An arginine sits in a loop just past a short helix of the target, a bacterial HIT domain-containing protein, with a glutamate as its next-door neighbour. The binder is an antibody Fv modelled against this patch. All structures and binding effects here are computed rather than measured, and they may be mistaken.

Target sequence: MTCIFCQILARELPGEILYEDEDLGVIRDVNPEAPVHLLIIPKRHFDSMNSLDEKTAQIAAKMFLAAKKMAEAHGIQSGYKVLINNGMGAGQQVRHLHMHLMGGWERRQGRR

Starting Fv: VH: EVQLQESGAELMKPGASVKISCKATGYNLANYWLEWIKQRPGHSLEWIGEILPKFGKTYYNEKVKGKVTFTADASSNTAYMQLSSLTSEDSAVYYCARFSKEGYYWGQGTTLTVSS VL: DIELTQSPATLSVTPGDSVSLSCRASQSVDDQLHWYQQKSHESPRLLIKYANKLLSGIPSRFSGSGSGTDFTLSINSVETEDFGVYFCQQRFSRVRTFGGGTKLDIK

Modelled complex:
């Protein structure tokens, strides 16, 4: 069954794609939990981290480098969070591996 | 019902510029990606690029860098592709198209002939 | 760019024959492989999305299979209206690419 992230990256559904290379697409979260909230999404469909194996695990490194690049591009390099909700029990709402990149809170406290 | 209506055939001289239009009906053009596709006689289809008008986002095939420009006009619900510095290699049928959940909507094609 | 290689280039058949058309990708495109029919002087017509999802209004004699790099379009009992050119397209990469086509001709 075709997932919403696959459909967005394939242009079947509307959505601004902020960054795209051979392996990844980056979009904004439609329900942001931070002033900057981006989703880093492999173009290849993996249901979650449980779908990775030794041959495909390299995507994780690319996702981290993309997070670093996007953090700089969006002015949050001094402080940001990355997280993956793996499985419905951990709050994964779309069954396609994706990394949340969040930041841009006021510099006063930083921690949440 | 979704329809894409392209402008009519064009006969152009080398070095000129041409602007092909694609008028959408049945949906708001600004909210969806629109693709442009080239087909030379006897050749397969070649993706030229795409535009998402709401955000001013465009992507072009590297092969057409500097050759094409996409624009759109929300008031007329019409997208445009401009080709510049025309050569015989630009002679082709040009389609606009929208990939969607319901299908893949194509314009009828605009035949461009570039001859000296 | 992801290259799609279609074979055979031409397939001559008699109505009623069953046929399979091949599309091979130079790298994995997951299930992001779509099949189109194009008749003379017409725009392409989408038949199958995501390797095997038959579009509404397309006859059930059409089917698709495969994933990753190897894909097949099958037509059970070809009818005279099926003659034309068949293309595959991948939409996995930003630059979408099409195969060279398979021409389905009457024998």
């Amino acid at each position: 069954m075709t997932c919403i992230f696959c459909q967005i990256l394939a242009r079947e559904l509307p959505g601004e794609i902020l960054y795209e290379d051979e392996d990844l697409g980056v979009i904004r979260d439609v329900n942001p939990e931070a002033p900057v909230h981006l989703l880093i999404i492999p173009k290849r469909h993996f249901d979650s981290m449980n779908s990775l194996d030794e041959k495909t695990a390299q995507i994780a490194a690319k996702m981290f480098l993309a997070a670093k690049k996007m953090a700089e591009a969006h002015g949050i390099q001094s402080g940001y969070k990355v997280l993956i909700n793996n499985g419905m029990g951990a709050g994964q709402q779309v069954r396609h591996l994706h990394m949340h990149l969040m930041g841009g809170w006021e510099r006063r406290q930083g921690r949440r | 019902e979704v329809q894409l209506q392209e402008s009519g055939a064009e006969l152009m001289k080398p070095g000129a510029s041409v602007k092909i239009s694609c008028k959408a009906t049945g949906y708001n053009l600004a909210n969806y990606w629109l693709e442009w596709i080239k087909q030379r006689p006897g050749h397969s289809l070649e993706w030229i690029g795409e535009i998402l008008p709401k955000f001013g986002k465009t992507y072009y095939n590297e092969k057409v860098k500097g050759k094409v420009t996409f624009t759109a006009d929300a008031s007329s619900n019409t997208a445009y592709m401009q080709l510049s510095s025309l050569t015989s290699e630009d002679s082709a049928v040009y389609y606009c198209a929208r990939f969607s959940k319901e299908g893949y909507y194509w314009g009828q094609g605009t035949t461009l002939t570039v001859s000296s | 760019d992801i290259e799609l290689t279609q074979s055979p280039a031409t397939l001559s058949v008699t109505p009623g024959d069953s046929v399979s058309l091949s599309c091979r990708a130079s790298q994995s495109v997951d299930d992001q492989l779509h099949w189109y029919q194009q008749k003379s002087h017409e725009s392409p017509r989408l038949l199958i999305k995501y390797a095997n999802k038959l579009l509404s209004g397309i006859p059930s004699r059409f089917s698709g299979s495969g994933s990753g790099t190897d894909f097949t379009l099958s037509i059970n009992s070809v009818e005279t209206e099926d003659f034309g050119v068949y293309f595959c397209q991948q939409r996995f990469s930003r630059v979408r690419t099409f195969g060279g086509g398979t021409k389905l001709d009457i024998k």

Numbering is sequential along each chain, not by an antibody scheme. Binder residues carry VH or VL, and all others belong to the target.

At the start, VH W33 and VH E50 meet that arginine, R11, while VH F99, VL K49 and VL Y50 surround E12. Other VH residues follow the loop from L13 to I17, and VL reaches A10, E20 and the stretch from K43 to H45.

## Mutant 1: VH W33Y

For VH W33Y, the predicted result is a gain in binding over the starting design. In CDR-H1, the tryptophan lies against R11 and I17 and hydrogen bonds to the G15 backbone. Tyrosine keeps both neighbours but bonds to the I17 backbone instead.

VH K57 now forms a salt bridge with E16 and replaces VH Y59 in bonding to I17, while VL R96 eases off R11. The smaller ring may let the surrounding side chains settle more favorably. The edit is carried forward.

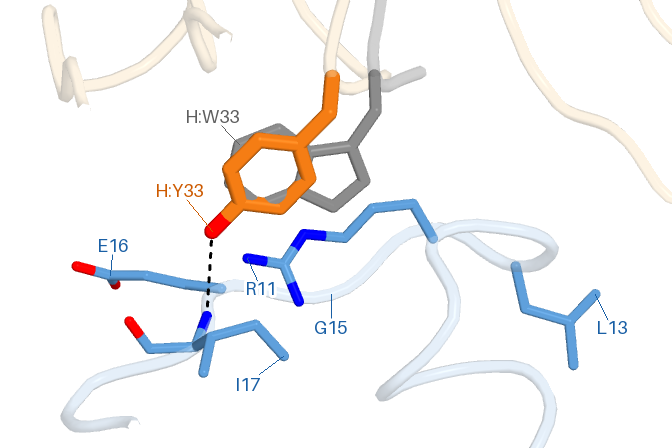
VH W33Y, with the old side chain in gray, the new one in orange, and target residues including R11, G15 and I17 in blue. Each close-up shows one of several predicted models, with close polar atoms joined by dashes; the discussion ignores those that don't recur across predictions.

## Mutant 2: VH N28K

VH N28K is likely a wash. Neither side chain at this CDR-H1 position makes lasting contact with the target, so the new charge has no obvious partner. A salt bridge between VL D30 and R44 disappears at no apparent cost. The running best is unchanged.

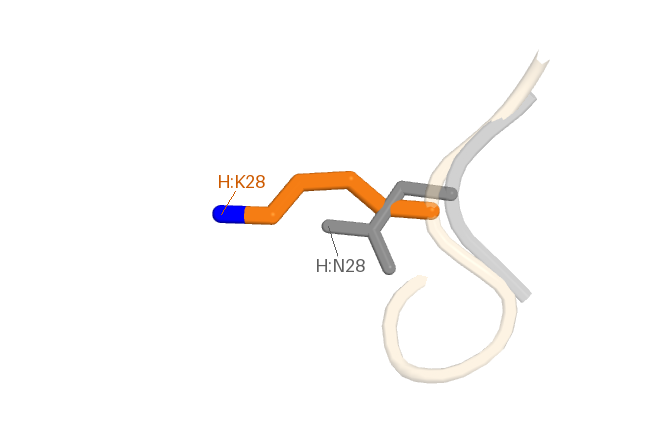
VH N28K, with no target residue near enough to draw.

## Mutant 3: VH K101P

With VH K101P, modelled binding comes out stronger than for the running best. By this stage the CDR-H3 lysine only grazes Q7 and E12, whereas proline rests against E12 and L13. A compact nonpolar ring plausibly suits the leucine better than a long charged chain does, and it may also stiffen the binder's loop. The edit is kept.

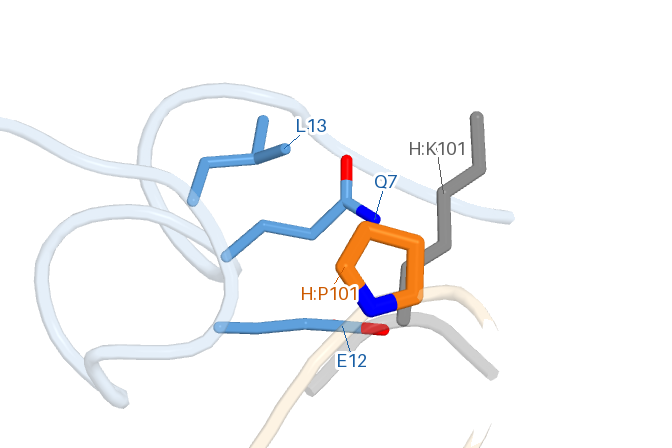
VH K101P beside target Q7, E12 and L13.

## Mutant 4: VH S100H

With VH S100H, predicted binding suffers. Serine and histidine both just brush E12 from CDR-H3, but the adjacent VH P101 loses its contact with L13. The bulkier residue probably disturbs the loop while adding nothing of its own, and serine stays.

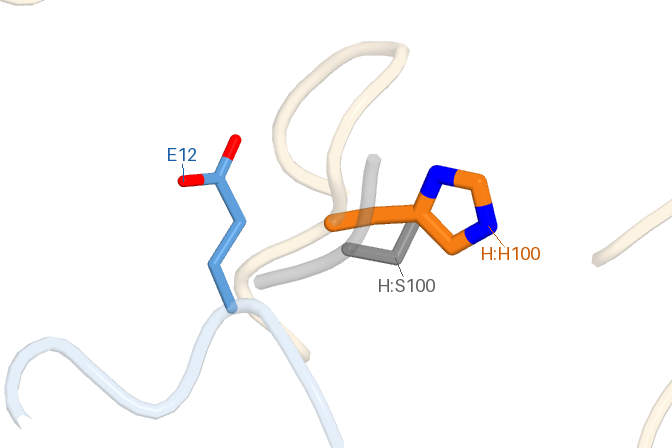
VH S100H near target E12.

## Mutant 5: VH E50H

VH E50H is predicted to be strongly affinity-reducing. The CDR-H2 glutamate forms a salt bridge with R11, while histidine, usually neutral, simply leans on the arginine. VH Y33 also loses its packing and hydrogen bond with I17. Either the missing charge pair or the disturbed neighbour could contribute, and this mutant cannot separate them. The edit is dropped.

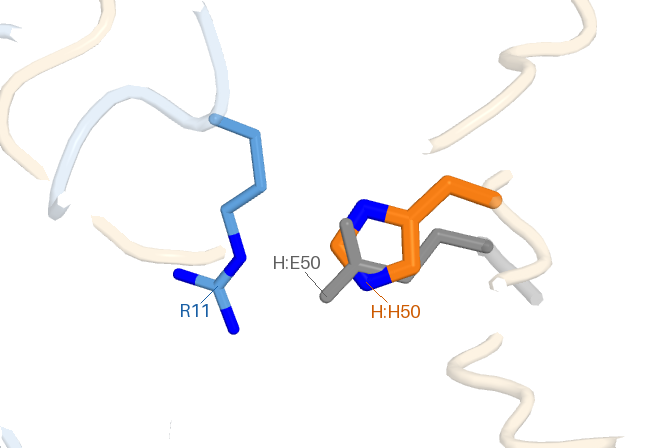
VH E50H next to target R11.

## Mutant 6: VL Q32K

The VL Q32K mutant shows a computed gain in binding over the running best. Glutamine at this CDR-L1 position skims C6 and A10 on the target's helix, and lysine makes fuller contact with C6. No new salt bridge appears, so the benefit may come from the reach of lysine's hydrocarbon stem. It joins VH W33Y and VH K101P in the running best.

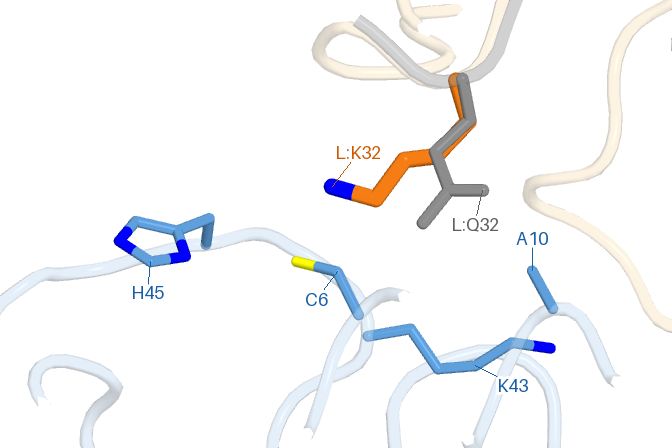
VL Q32K among target C6, A10, K43 and H45.

## Mutant 7: VH Y33D

VH Y33D is likely a major setback. Tyrosine covers R11 and I17 and bonds to the I17 backbone. With aspartate, the complex cannot be placed reliably, so there are no new contacts to interpret. An acid near an arginine sounds attractive, but it apparently cannot stand in for the ring. Tyrosine stays.

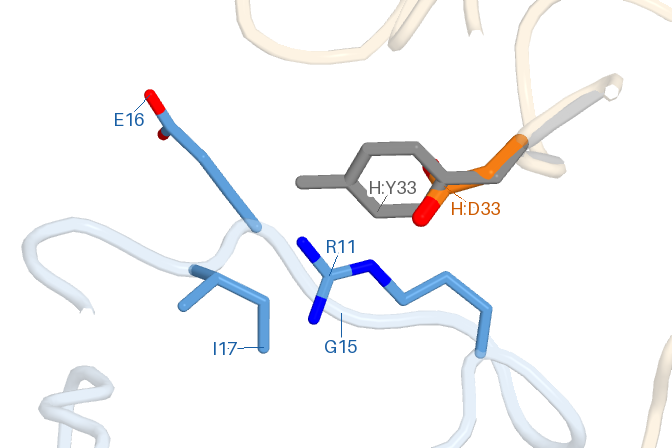
VH Y33D laid onto the earlier design's pose, with target R11, G15, E16 and I17.

## Mutant 8: VH F55Y

With VH F55Y, predicted binding comes out about equal to the running best. Either ring lies against E16 from CDR-H2, and the added hydroxyl finds no new partner. Phenylalanine is retained.

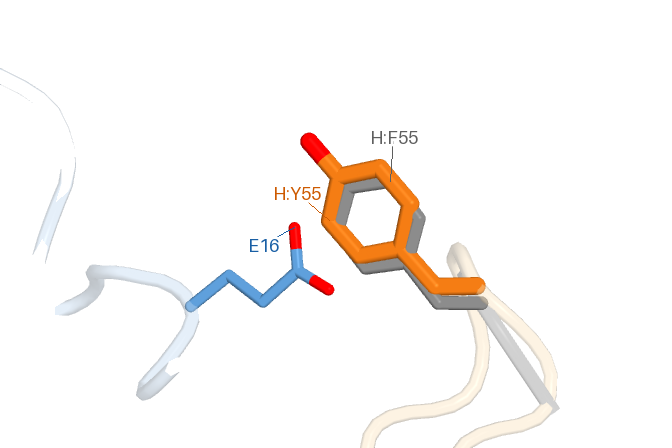
VH F55Y alongside target E16.

## Mutant 9: VH F99N

As for VH F99N, modelled binding is essentially unaffected. Asparagine preserves this CDR-H3 position's contact with E12 and gains a hydrogen bond to the A10 backbone, while VL R96 loses its own bond there. VH Y32 also picks up L13, and VL D30 pairs with R44. These changes seem to balance the loss of the ring, and the edit is not adopted.

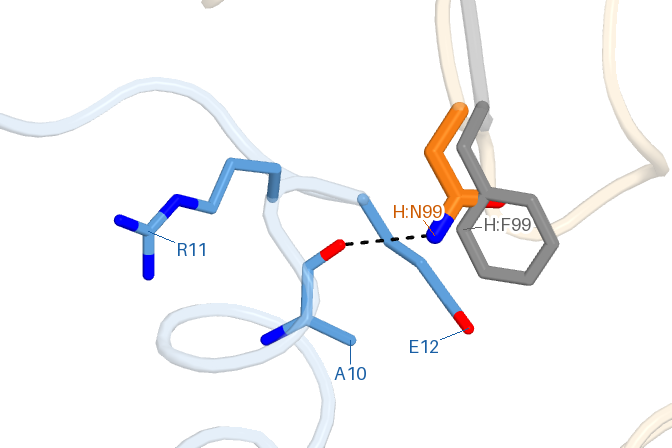
VH F99N with target A10, R11 and E12.

## Mutant 10: VH S100G

VH S100G is predicted to be affinity-neutral. Glycine, like serine, has only a glancing contact with E12. Taken with the histidine result, this suggests that staying small matters more here than having a hydroxyl. The running best keeps serine.

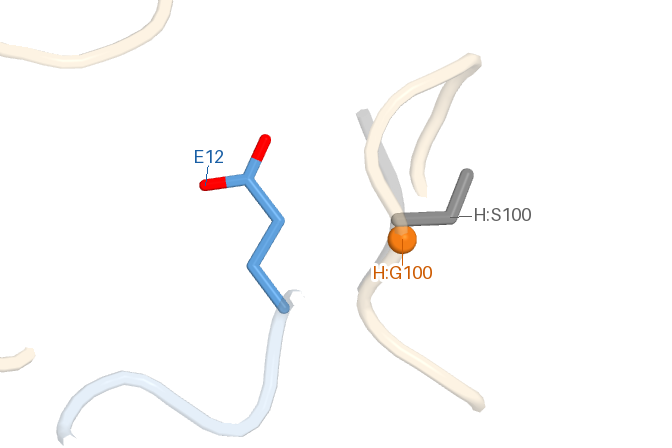
VH S100G close to target E12.

## Mutant 11: VL R91D

For VL R91D, the computed result is a large loss of binding relative to the running best. The CDR-L3 arginine hydrogen bonds to the backbone of A10. With aspartate the Fv adopts a different pose, leaving this residue in faint contact with R108 and Q109.

A10 lies at the end of a helix, where exposed carbonyls generally welcome a positive donor. A short acid would suit that spot poorly, which may explain the move. The edit is discarded.

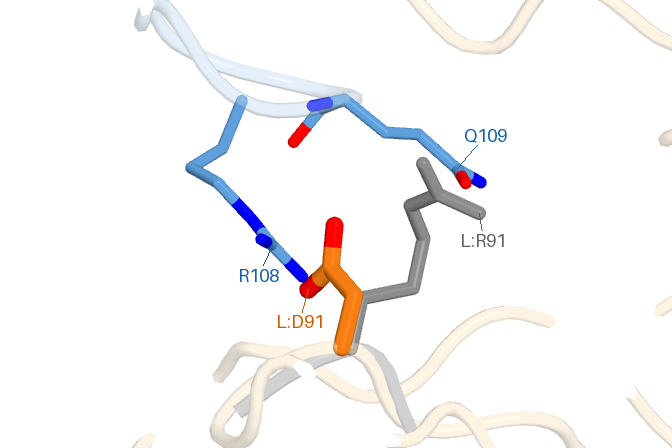
VL R91D, with the old binder laid onto the new pose near target R108 and Q109.

## Mutant 12: VH F99E

VH F99E is likely a setback. Glutamate keeps the contact that phenylalanine has with E12 and adds one with R11, but it brings a negative charge close to E12. Since neutral asparagine is tolerated, repulsion is a better explanation than loss of the ring. Phenylalanine stays.

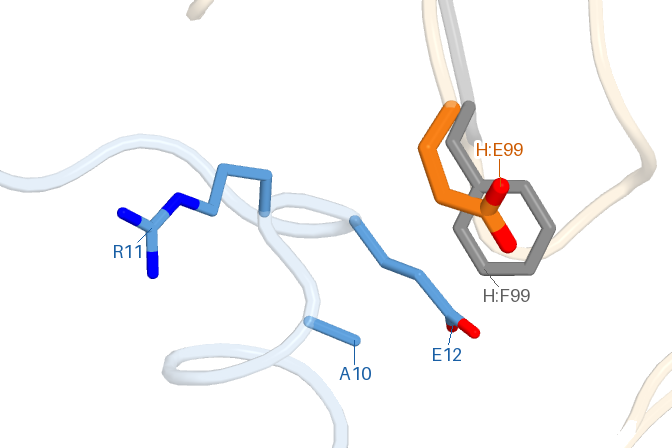
VH F99E beside target A10, R11 and E12.

## Mutant 13: VL D30Y

With VL D30Y, expected binding is about level with the running best. Tyrosine still lies along R44 from CDR-L1 but gives up the aspartate's hydrogen bond to the H45 backbone. Either that bond is worth little or the ring compensates for it. The edit is not carried forward.

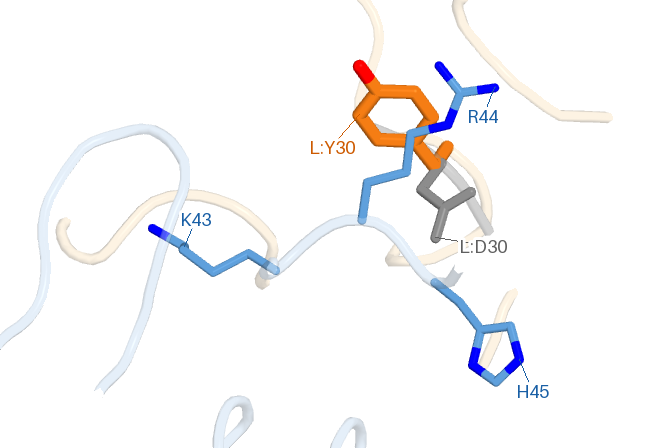
VL D30Y by target K43, R44 and H45.

## Mutant 14: VH Y33N

In the case of VH Y33N, predicted binding suffers. Asparagine bonds to the R11 backbone but gives up the tyrosine's packing against R11 and I17 and its bond to I17.

The neighbours rearrange: VH E50 closes on R11 and VH F55 reaches P14 and G15, while VH Y32, VH L52 and VH F99 let go of P14, E16 and E12, respectively. As with aspartate, a small polar group seems a poor substitute for an aromatic ring. The edit is dropped.

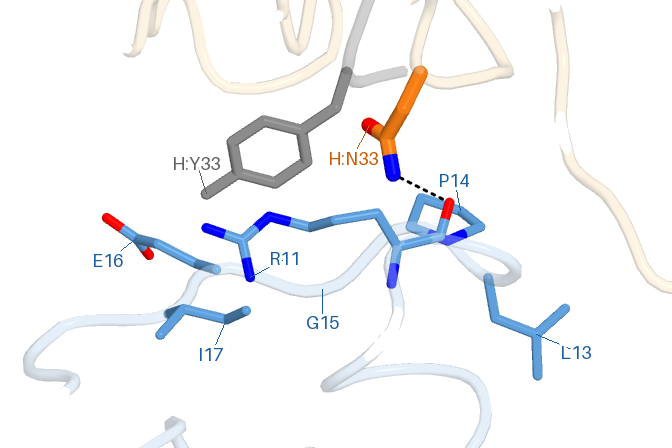
VH Y33N with target R11 and the stretch from L13 to I17.

## Mutant 15: VL K32G

VL K32G is predicted to reduce affinity sharply. Lysine sits against C6, whereas glycine holds no stable contact. The pose shifts, VH P101 leaves L13, and VL F92 loses its backbone hydrogen bond to K43. The side chain here may therefore help seat both chains on the target, and lysine stays.

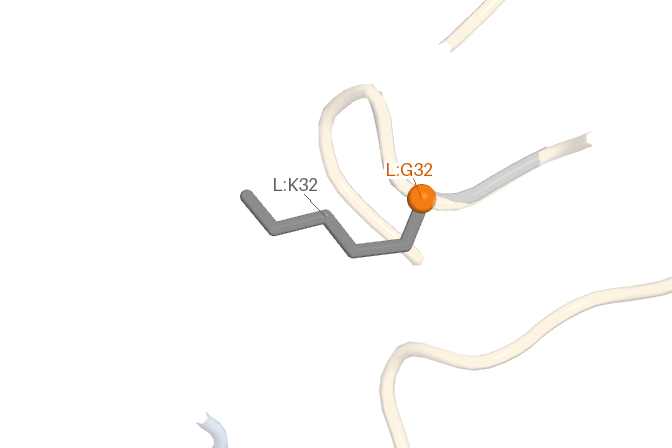
VL K32G, with the old binder laid onto the new pose and no target residue close enough to show.

## Mutant 16: VH Y32F

For VH Y32F, modelled binding is on a par with the running best. Both rings rest on P14 from CDR-H1, a common aromatic pairing with proline that appears not to need the hydroxyl. Tyrosine is retained.

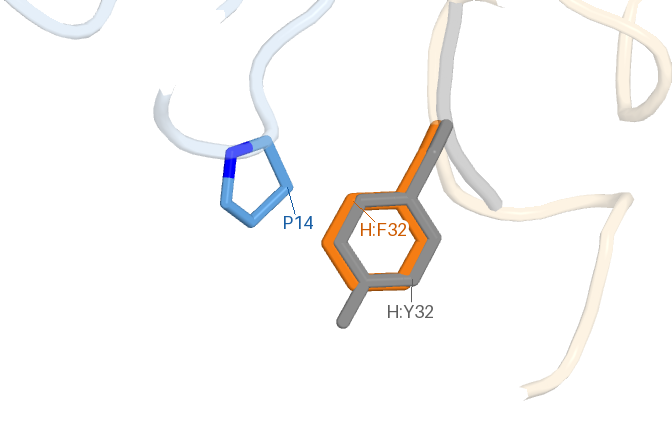
VH Y32F next to target P14.

## Mutant 17: VH E50W

VH E50W is likely a wash. The salt bridge to R11 gives way to an indole lying against the arginine. VH Y33 gains a bond to the G15 backbone, VH P101 reaches Q7, and VH Y104 bonds to E12. In exchange, VH Y33 loses its packing with I17, VH L52 leaves E16, and VH K57 loses its bond to I17.

The salt bridge thus looks replaceable, so its loss alone does not explain the histidine result. Tryptophan's broad face, a good partner for a cation, may compensate along with the new contacts. Glutamate stays.

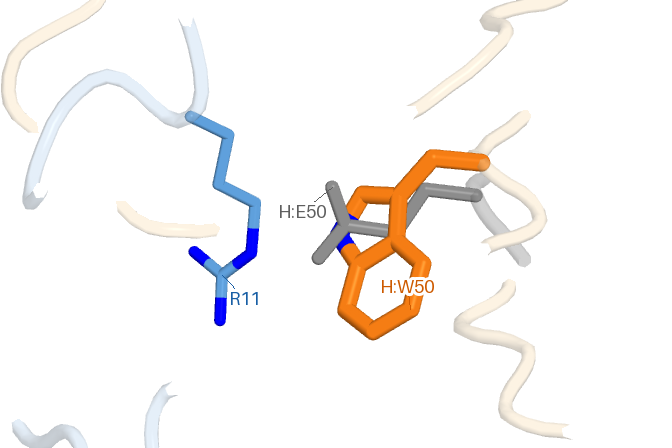
VH E50W beside target R11.

## What the predictions favor

The overall best design combines VH W33Y, VH K101P and VL Q32K. It is predicted to bind far better than the start, with a confidently modelled interface.

Final Fv: VH: EVQLQESGAELMKPGASVKISCKATGYNLANYYLEWIKQRPGHSLEWIGEILPKFGKTYYNEKVKGKVTFTADASSNTAYMQLSSLTSEDSAVYYCARFSPEGYYWGQGTTLTVSS VL: DIELTQSPATLSVTPGDSVSLSCRASQSVDDKLHWYQQKSHESPRLLIKYANKLLSGIPSRFSGSGSGTDFTLSINSVETEDFGVYFCQQRFSRVRTFGGGTKLDIK

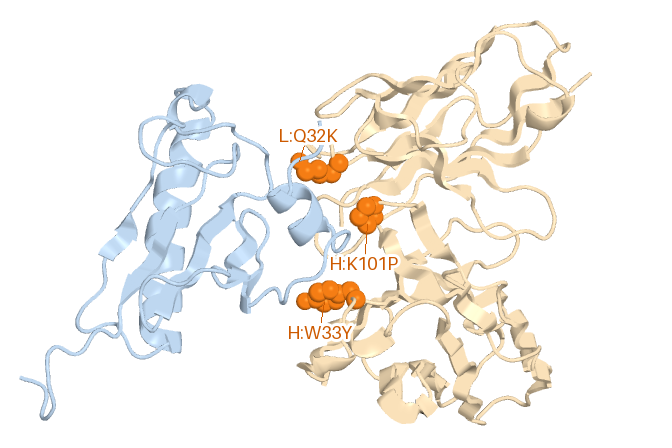
The whole final complex, with the target in pale blue, the binder in pale orange, and side chains that differ from the start as orange spheres.

Along the target's loop from R11 to I17, the predictions favor an aromatic residue at VH 33, preferably tyrosine, and a compact proline at VH 101 against E12 and L13. R11 accepts either glutamate or tryptophan at VH 50. The target's acids are met by positive partners, VL K49 at E12, VH K57 at E16 and VL R94 at E20, though no mutant tests these directly.

On the helix, the models favor long, basic side chains: lysine at VL 32 against C6, and arginine at VL 91 bonding to the A10 backbone. VH 28, VH 32, VH 55 and VL 30 each tolerate the one substitution tried, without benefit. VH 99 does best uncharged and VH 100 small.

The predictions argue against small polar residues at VH 33, histidine at VH 50 or VH 100, an acid at VH 99 or VL 91, and removing the side chain at VL 32.